An arginine on one of the target's helices makes a natural place to begin, because several residues of the binder's second loop gather around it. It is long, positively charged and set close to acidic side chains, so a partner here has to suit both charge and greasy surface. The target is a sulfur relay protein of the TusE/DsrC/DsvC family, from Gammaproteobacteria, and the binder is a nanobody, a single antibody domain that usually meets its partner through three loops, CDR1, CDR2 and CDR3.

Target sequence: MTTTLTLEQRKNLVDWMADRSVDTNIDSQERTYRKQVLDDLGETHLREMAVKEGIVLTNEHLGVIECLRDYFLEFGDAEKGRDLEDMLNEVFAGHGGRKYLWHLFPSGPVTQGMRIAGLPVPPHTGDKGFGTVR

Starting binder sequence: EVQLVESGGGVVQPGGSLRLSCAASGSSFFIYPMAWYRQAPGKQRELVALISFSGGTASADSVKGRFTISRVNAKDTVYLQMNSLRPEDTALYYCYMRAKRGGRVYDYWGQGTLVTVSS

Backbone model:
Amino acid sequence: MTTTLTLEQRKNLVDWMADRSVDTNIDSQERTYRKQVLDDLGETHLREMAVKEGIVLTNEHLGVIECLRDYFLEFGDAEKGRDLEDMLNEVFAGHGGRKYLWHLFPSGPVTQGMRIAGLPVPPHTGDKGFGTVR
Amino acid sequence: EVQLVESGGGVVQPGGSLRLSCAASGSSFFIYPMAWYRQAPGKQRELVALISFSGGTASADSVKGRFTISRVNAKDTVYLQMNSLRPEDTALYYCYMRAKRGGRVYDYWGQGTLVTVSS
Repeated sequence: MTTTLTLEQRKNLVDWMADRSVDTNIDSQERTYRKQVLDDLGETHLREMAVKEGIVLTNEHLGVIECLRDYFLEFGDAEKGRDLEDMLNEVFAGHGGRKYLWHLFPSGPVTQGMRIAGLPVPPHTGDKGFGTVR
Repeated sequence: EVQLVESGGGVVQPGGSLRLSCAASGSSFFIYPMAWYRQAPGKQRELVALISFSGGTASADSVKGRFTISRVNAKDTVYLQMNSLRPEDTALYYCYMRAKRGGRVYDYWGQGTLVTVSS
């Protein structure tokens, strides 16, 4: 886990998630399980999946993946790809947002990012935009 | 209600080390993003370091490489390891947590722990 995000990006992520959290008193058993799921994947999984996606991982890629994993830890599986896309666009707005993210992940930052993160791609993620499939 | 209690402050010579602790307590156990802020005399409060749920961290450039934030989730405790301390690190250090309950955002601050770096 790491220092892959700048202080500004990490604060943006934390603020985005806190604004959307429902209750801080919720039983943490599910969160502990989700943490264990991610820990069991390890770094080897990230590298293997990146190869499958045709991506050479950089610290910038790892920052995006960390955001996606933080979402999963707080909220569980995303119901819509849009929710993840909105989070990423906000966290990385200072670096160009959507344009920056699609540069890092040419087949879709949510689609590719979630596969590399070891998490299910949400339904209706809009693979490569409107009706395009790769 | 959540309460944040800092400890570990004190007087130390330049180049020394301190470890600050912030324990979260209340009627429930939490694992939430937490931060350390500091306020030097005559200056505005500034963000020093932040840790997320997943354990990802970031710190201000002025302390990068010298200060490390960490968390022990089983204890609901966040630490700030401060190495290579300098006189300009002298400040009141605050633990901070932001949480949303019932649609409202609450800011939780500790009372602060004083760090003085002087020869």

Residues are numbered sequentially along each chain as shown. The arginine is the target's Arg10. In the starting design, the binder's Leu50 and Ala58 rest on it, Ser52 hydrogen-bonds to it, and Thr57 reaches it with a backbone hydrogen bond. Nearby, the binder's Ser52 and Ser54 hydrogen-bond to the target's Asp70, and Phe53 lies against the target's Arg31 and Glu74. In CDR3, the binder's Arg98 forms a salt bridge with the target's Asp15. The structures are computed, and so is every effect on binding, which is judged from how a structure prediction model scored the interface; nothing here has been measured. Each step edits the best design so far, and an edit is carried forward only if it is predicted to improve on that design.

The first step makes the edit L50Y, in CDR2. The predicted effect of L50Y on binding is strongly detrimental, so the best design so far keeps Leu50. That leucine sits against the target's Arg10 and Val14, a compact greasy side chain between a helix's hydrophobic face and the carbon-rich part of an arginine. The model finds no placement for Tyr50 that it can trust, so its contacts cannot be read. A likely reason for the loss is size: the ring is bulkier than the side chain it replaces.

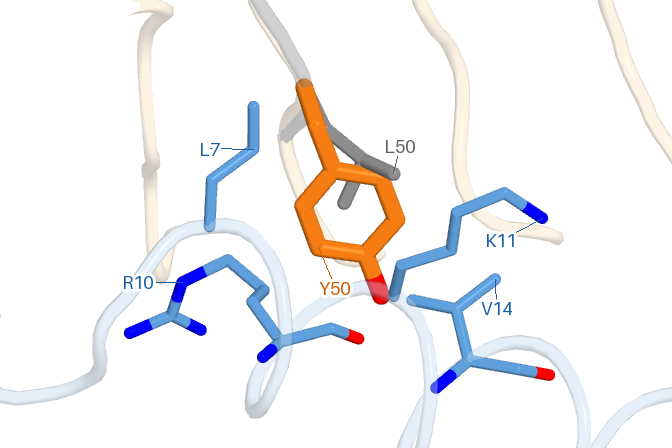
The edit L50Y, with the old side chain in gray, the new one in orange and the target's Leu7, Arg10, Lys11 and Val14 in blue, the variant being laid onto the earlier design's pose. Here and below, any dashes link polar atoms that lie close in one sampled model; the text counts only contacts that most of the models share.

The next step makes the edit S52N, also in CDR2. Binding is evaluated computationally for S52N, which neither helps nor hurts it to any clear degree, and Ser52 stays. The serine hydrogen-bonds to both the target's Arg10 and its Asp70. Asn52 keeps the bond to Asp70 but gives up the one to Arg10. Both side chains are small, polar and uncharged, which may be why the exchange costs so little.

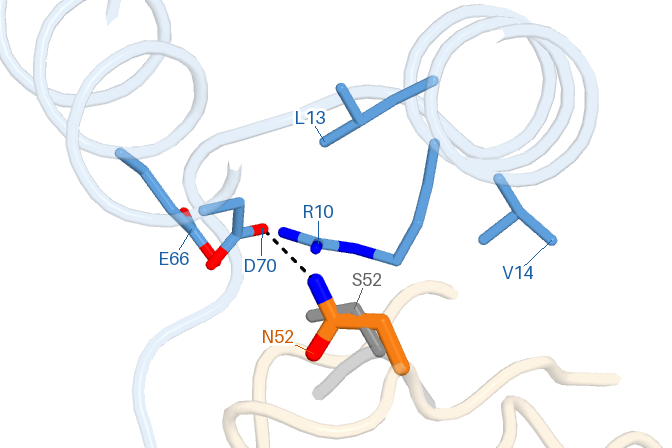
The edit S52N, shown with the target's Arg10, Leu13, Val14, Glu66 and Asp70.

The step after that makes the edit S54K, near the tip of CDR2. The computed verdict on this variant is strongly destabilizing for binding, and the best design so far is unchanged. Ser54 hydrogen-bonds to the target's Asp70. A lysine might be expected to do well beside that negative charge, yet the model cannot place Lys54 with confidence. The contacts therefore do not explain the loss; they show only that opposite charge on paper does not guarantee a defined interaction.

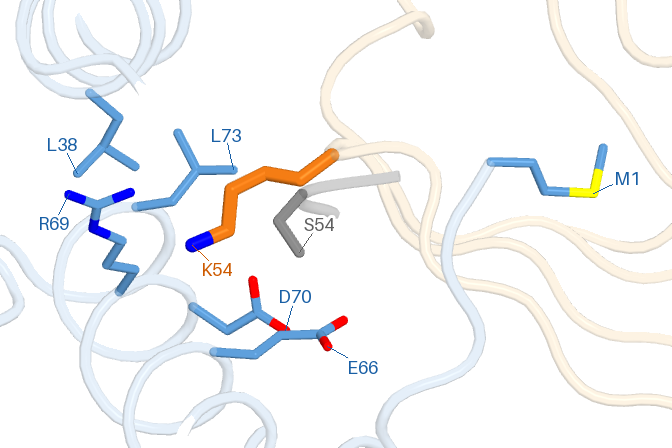
The edit S54K, shown with the target's Met1, Leu38, Glu66, Arg69, Asp70 and Leu73.

Next comes the edit G56Q, again in CDR2. According to the prediction, G56Q makes the binder worse at holding the target, and Gly56 is kept. Having no side chain, the glycine only grazes the target's Arg10 and Glu66. Glutamine could in principle hydrogen-bond with either, but its position in the model is too uncertain to show that it does. The added bulk is a plausible cause of the loss.

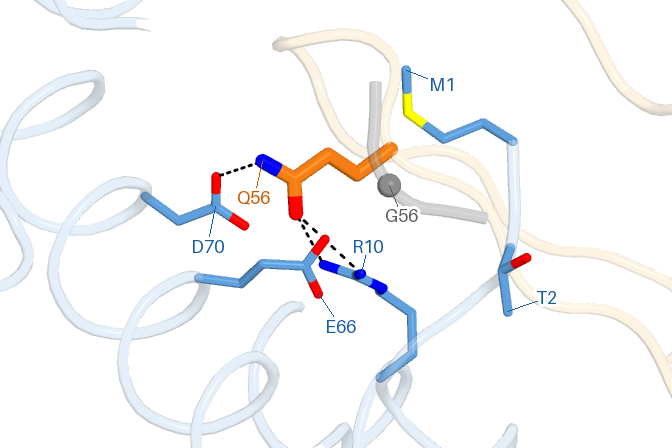
The edit G56Q, shown with the target's Met1, Thr2, Arg10, Glu66 and Asp70.

The following step makes the edit F53Y, in CDR2. Once F53Y is introduced, the binder is predicted to become neither clearly tighter nor clearly weaker, so Phe53 remains. Phe53 lies against the target's Arg31 and Glu74. Tyr53 moves off Arg31, touches the target's Met17 and Glu74, and adds a hydrogen bond to Glu74. Elsewhere, the binder's Tyr32 gains a hydrogen bond to Arg31. Tyrosine keeps the aromatic ring, and the new polar contacts may simply offset what is lost against Arg31.

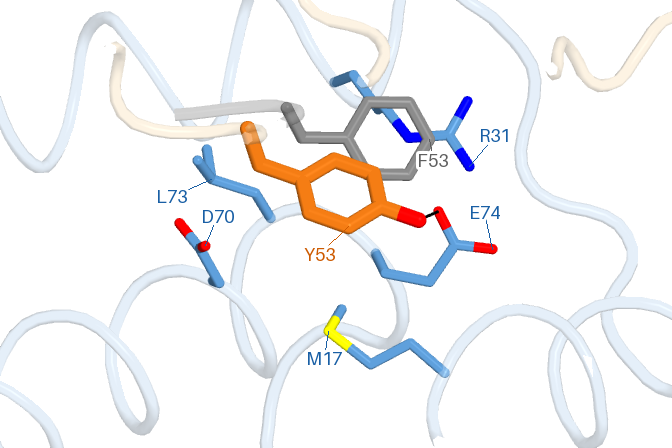
The edit F53Y, shown with the target's Met17, Arg31, Asp70, Leu73 and Glu74.

This step returns to CDR2's Leu50 with the edit L50F. The effect of L50F on binding is predicted to be detrimental, though less severely than that of L50Y, and leucine stays. The starting point is the same: Leu50 against the target's Arg10 and Val14. Phe50, like Tyr50 before it, has no reliable placement. Phenylalanine is as greasy as the site could ask, so lack of hydrophobic character is unlikely to be the trouble; the size of an aromatic ring remains the simpler inference.

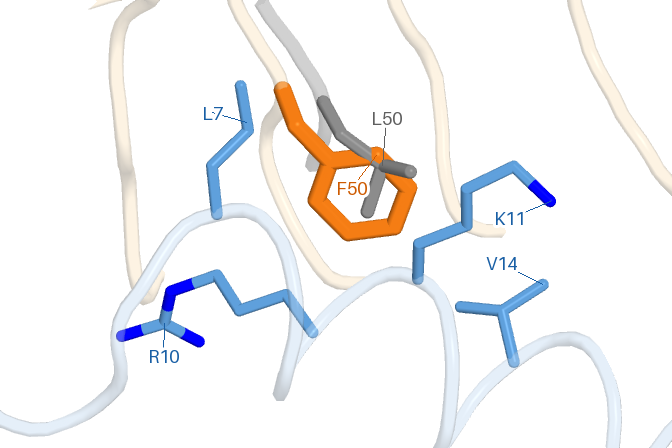
The edit L50F, shown with the target's Leu7, Arg10, Lys11 and Val14.

The next edit is S28I, in CDR1. Binding is evaluated in the same computed way for S28I, which makes no clear difference, and Ser28 is retained. The serine has no lasting contact with the target. Ile28 manages only a light touch on the target's Thr24. A greasy side chain probably gains little where it has so little surface to cover.

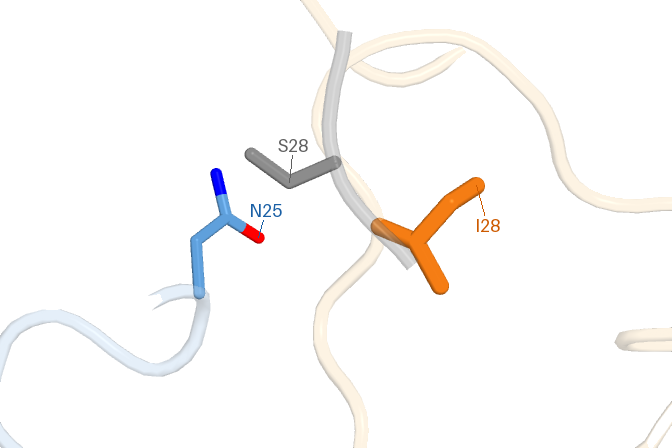
The edit S28I, with the target's Asn25 drawn and the old binder laid onto the new pose.

Here the edit is S54H, at the CDR2 position where lysine was tried. The computed verdict on this variant is strongly stabilizing for binding, and S54H is carried forward into a new best design so far. Ser54 had a hydrogen bond to the target's Asp70. His54 instead lies against the target's Leu73 and Glu74, and hydrogen-bonds to both the side chain and the backbone of Glu74. There is a price: the binder's Ser52 loses its hydrogen bonds to Arg10 and Asp70, and Phe53 exchanges Arg31 for Met17. Histidine's flat, polar ring can both cover surface and hydrogen-bond, which probably outweighs those losses.

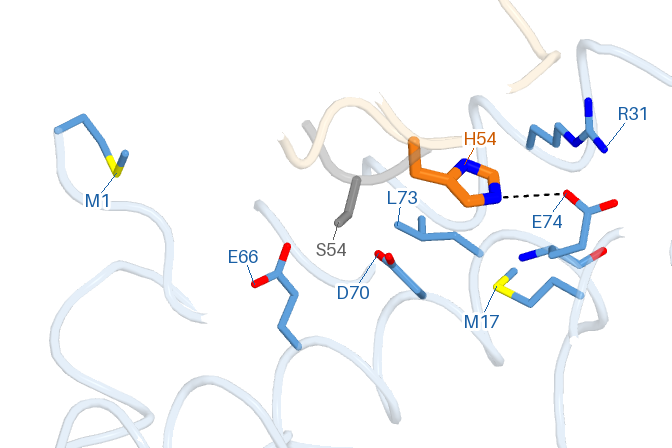
The edit S54H, shown with the target's Met1, Met17, Arg31, Glu66, Asp70, Leu73 and Glu74.

With His54 in place, the next step makes the edit G56L, in CDR2. According to the prediction, G56L makes the binder much worse at holding the target, and Gly56 stays once more. The glycine merely brushes the target's Arg10 and Glu66, and Leu56 has no dependable position in the model. Glutamine is polar and leucine is not, yet both are predicted to do harm here, so added size is a better guess at the cause than polarity.

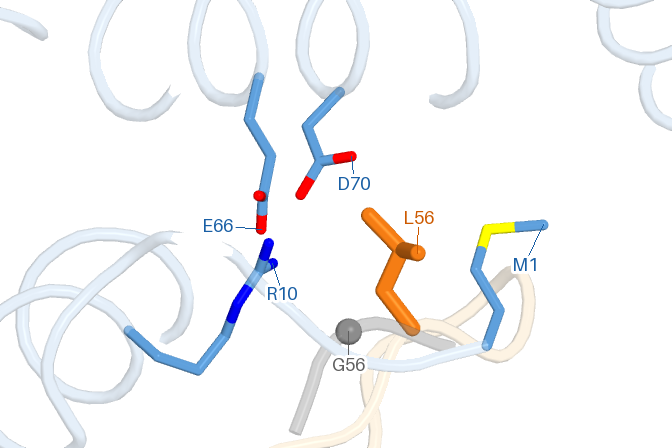
The edit G56L, shown with the target's Met1, Arg10, Glu66 and Asp70.

This step makes the edit H54R, in CDR2. Once H54R is introduced, the binder is predicted to become a much weaker one, and His54 is kept. The histidine rests on the target's Leu73 and Glu74 and hydrogen-bonds to Glu74. Arginine could in principle pair with that acid, but the model gives Arg54 no settled position. As with Lys54, a long, positively charged chain fails to show a defined contact, and the histidine's contacts are no longer assured.

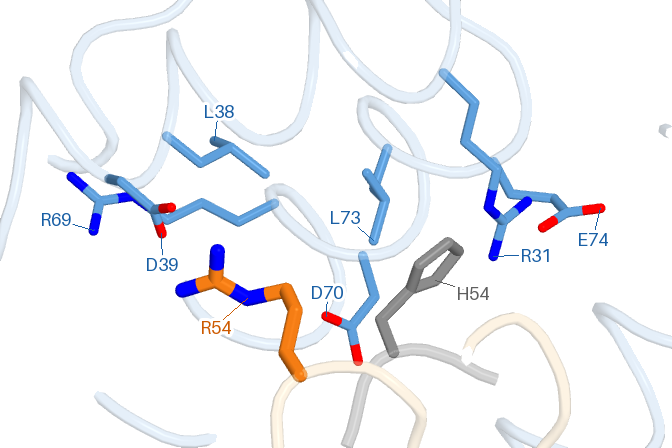
The edit H54R, shown with the target's Arg31, Leu38, Asp39, Arg69, Asp70, Leu73 and Glu74.

The next edit is P33Y, in CDR1. The effect of P33Y on binding is predicted to be favorable, and it joins S54H in the best design so far. Pro33 rests on the target's Val14. Tyr33 keeps that contact, spreads onto Asp15 and hydrogen-bonds to it. The whole pose also shifts: the binder's Phe30 now meets Arg31, and Tyr32 meets Ala18 and Ser21, while Ile31 leaves Arg31, Phe53 leaves Met17 and Thr57 loses its backbone hydrogen bond to Arg10. Tyrosine suits a greasy residue beside an acid, though the shift means that its own contacts may not account for the whole gain.

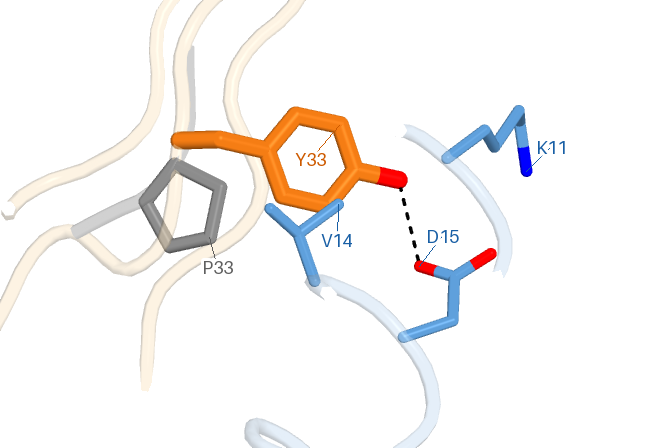
The edit P33Y, shown with the target's Lys11, Val14 and Asp15.

Attention returns to CDR2 with the edit F53W. Binding is evaluated by prediction for F53W, which neither helps nor hurts it clearly, so Phe53 remains. In the shifted pose, Phe53 lies against the target's Arg31. Trp53 keeps that contact, adds Leu73 and hydrogen-bonds to Glu74. The binder's Ile31 and Tyr32 also gain hydrogen bonds, to Arg31 (through the backbone) and Ser21 respectively, and Phe30 reaches Ile26. Why these additions bring no clear benefit is not evident from the contacts.

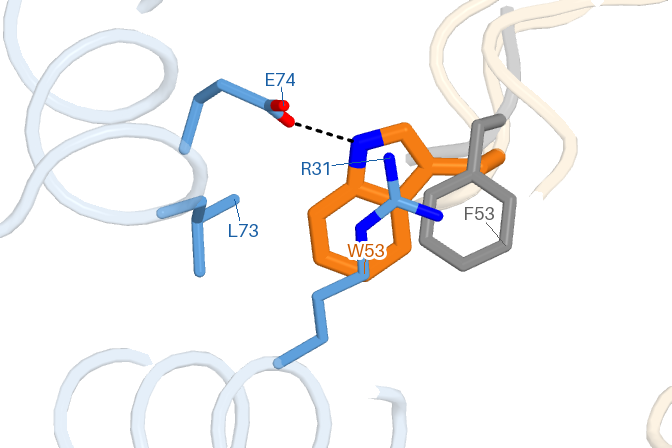
The edit F53W, made in the design carrying S54H/P33Y, shown with the target's Arg31, Leu73 and Glu74.

The following step makes the edit Y33Q, in CDR1. The computed verdict on this variant is strongly destabilizing for binding, and Tyr33 stays. The tyrosine touches the target's Val14 and Asp15 and hydrogen-bonds to Asp15. Gln33 still touches Val14, and hydrogen-bonds to both Lys11 and Asp15. Phe53 gains Met17 and Glu74, and Thr57 regains its backbone bond to Arg10, whereas Leu47 leaves Lys11. Since the polar contacts survive, the missing aromatic surface is the likeliest loss.

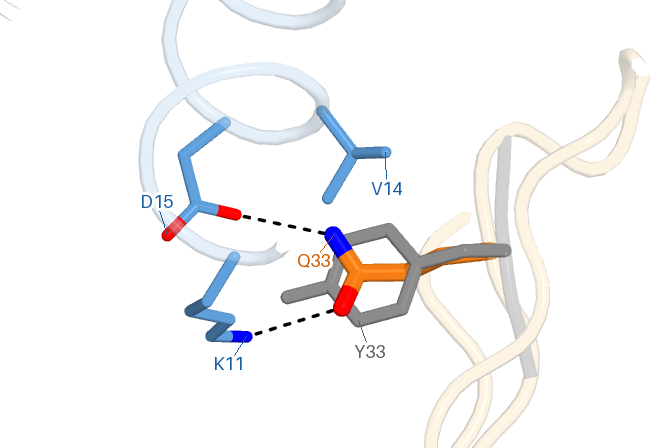
The edit Y33Q, shown with the target's Lys11, Val14 and Asp15.

Next is the edit Y32P, in CDR1. According to the prediction, Y32P makes the binder better at holding the target, and it becomes part of the best design so far. Tyr32 lies against the target's Ala18 and Ser21; Pro32 keeps only Ala18. Its neighbors take up more of the surface: Phe30 gains Ser21 and Glu74, and Tyr33 gains Lys11, although Leu47 leaves Lys11. A smaller side chain at position 32 may leave room for the aromatic residues on either side.

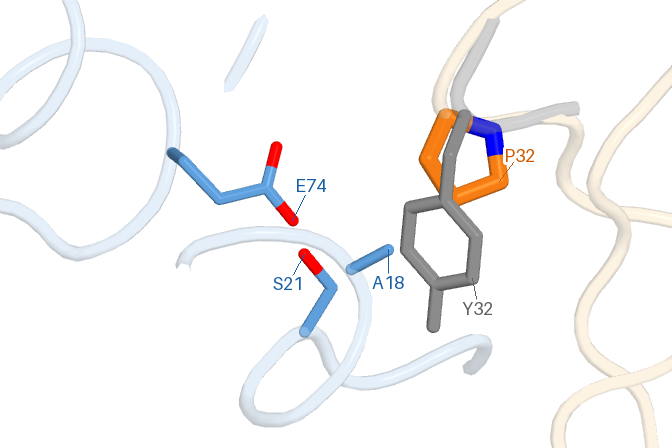
The edit Y32P, shown with the target's Ala18, Ser21 and Glu74.

The edit F53W, in CDR2, is now made again, this time beside Pro32. Once F53W is introduced, the binder is predicted to become a weaker one, and Phe53 is kept. Both Phe53 and Trp53 lie against the target's Arg31, so the direct contact hardly changes. The difference shows next door, where Phe30 loses Ser21 and Tyr33 loses Lys11. The larger tryptophan may disturb these neighbors, and the same edit that was neutral before Y32P is no longer so after it.

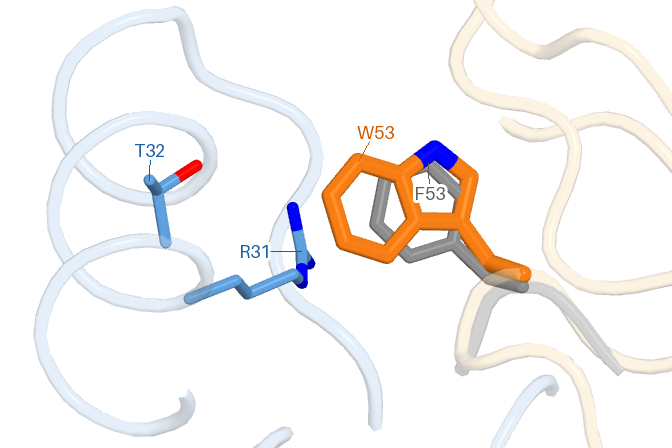
The edit F53W, made in the design carrying S54H/P33Y/Y32P, shown with the target's Arg31 and Thr32.

This step makes the edit F30M, in CDR1. The effect of F30M on binding is predicted to be detrimental, and Phe30 stays. The phenylalanine spans the target's Ser21, Asp23, Arg31 and Glu74, while Met30 holds on to Asp23 alone. Tyr33 also loses Lys11, His54 loses Arg31, and the backbone hydrogen bond from the binder's Arg101 to Asp23 disappears. Methionine is greasy but lacks the broad ring, which probably explains much of the lost coverage.

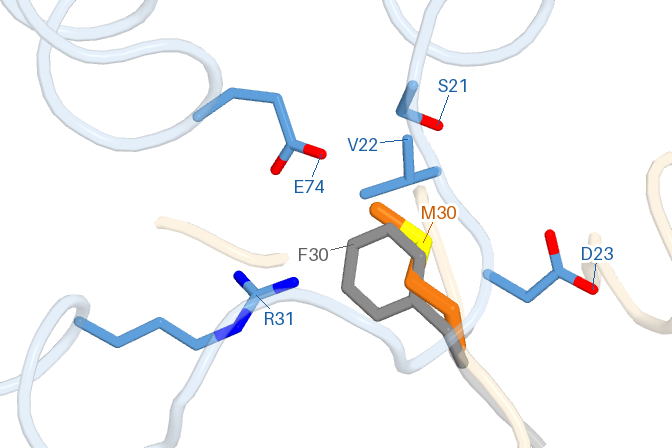
The edit F30M, shown with the target's Ser21, Val22, Asp23, Arg31 and Glu74.

That was the last step, and the overall best is the design carrying S54H/P33Y/Y32P. It is predicted to bind far better than the starting design, with a confidently modelled interface, though whether it truly binds is unknown.

Final binder sequence: EVQLVESGGGVVQPGGSLRLSCAASGSSFFIPYMAWYRQAPGKQRELVALISFHGGTASADSVKGRFTISRVNAKDTVYLQMNSLRPEDTALYYCYMRAKRGGRVYDYWGQGTLVTVSS

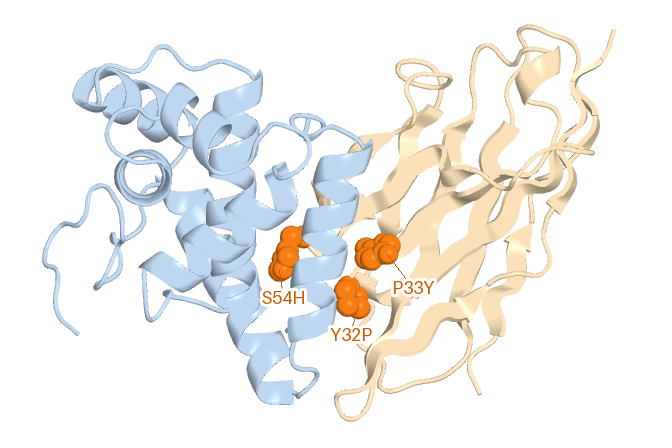
The whole final complex, with the target in pale blue, the binder in pale orange and the side chains that differ from the start as orange spheres.

What this target wants, as far as the predictions show, is a binder that matches each patch with the right shape as well as the right charge. At position 54, they favor histidine, which meets the target's Leu73 and Glu74; serine does less, and lysine and arginine are both poor choices despite the acids nearby. At position 33, they favor tyrosine, which covers Val14 and Lys11 while hydrogen-bonding to Asp15. Glutamine can make similar polar contacts, but they do not make up for the lost ring.

Around these two, size matters. Position 50 favors leucine against Leu7, Arg10, Lys11 and Val14, and aromatic rings are best avoided there. Position 56 favors glycine over either longer side chain tried. Position 30 favors phenylalanine over methionine, and position 32 favors proline over tyrosine, though each was compared only once, with Tyr33 already present. Position 53 wants an aromatic residue, but which one depends on its neighbors: phenylalanine is the safer choice once Pro32 is in place. Positions 28 and 52 appear more forgiving, at least of the single edit tried at each.

Some of the interface was never tested by an edit. The binder's Arg98 keeps its salt bridge with Asp15 in the final model, and Lys100 hydrogen-bonds to the backbone of Ala18 and Ser21. Both look worth preserving, but that rests on their contacts alone.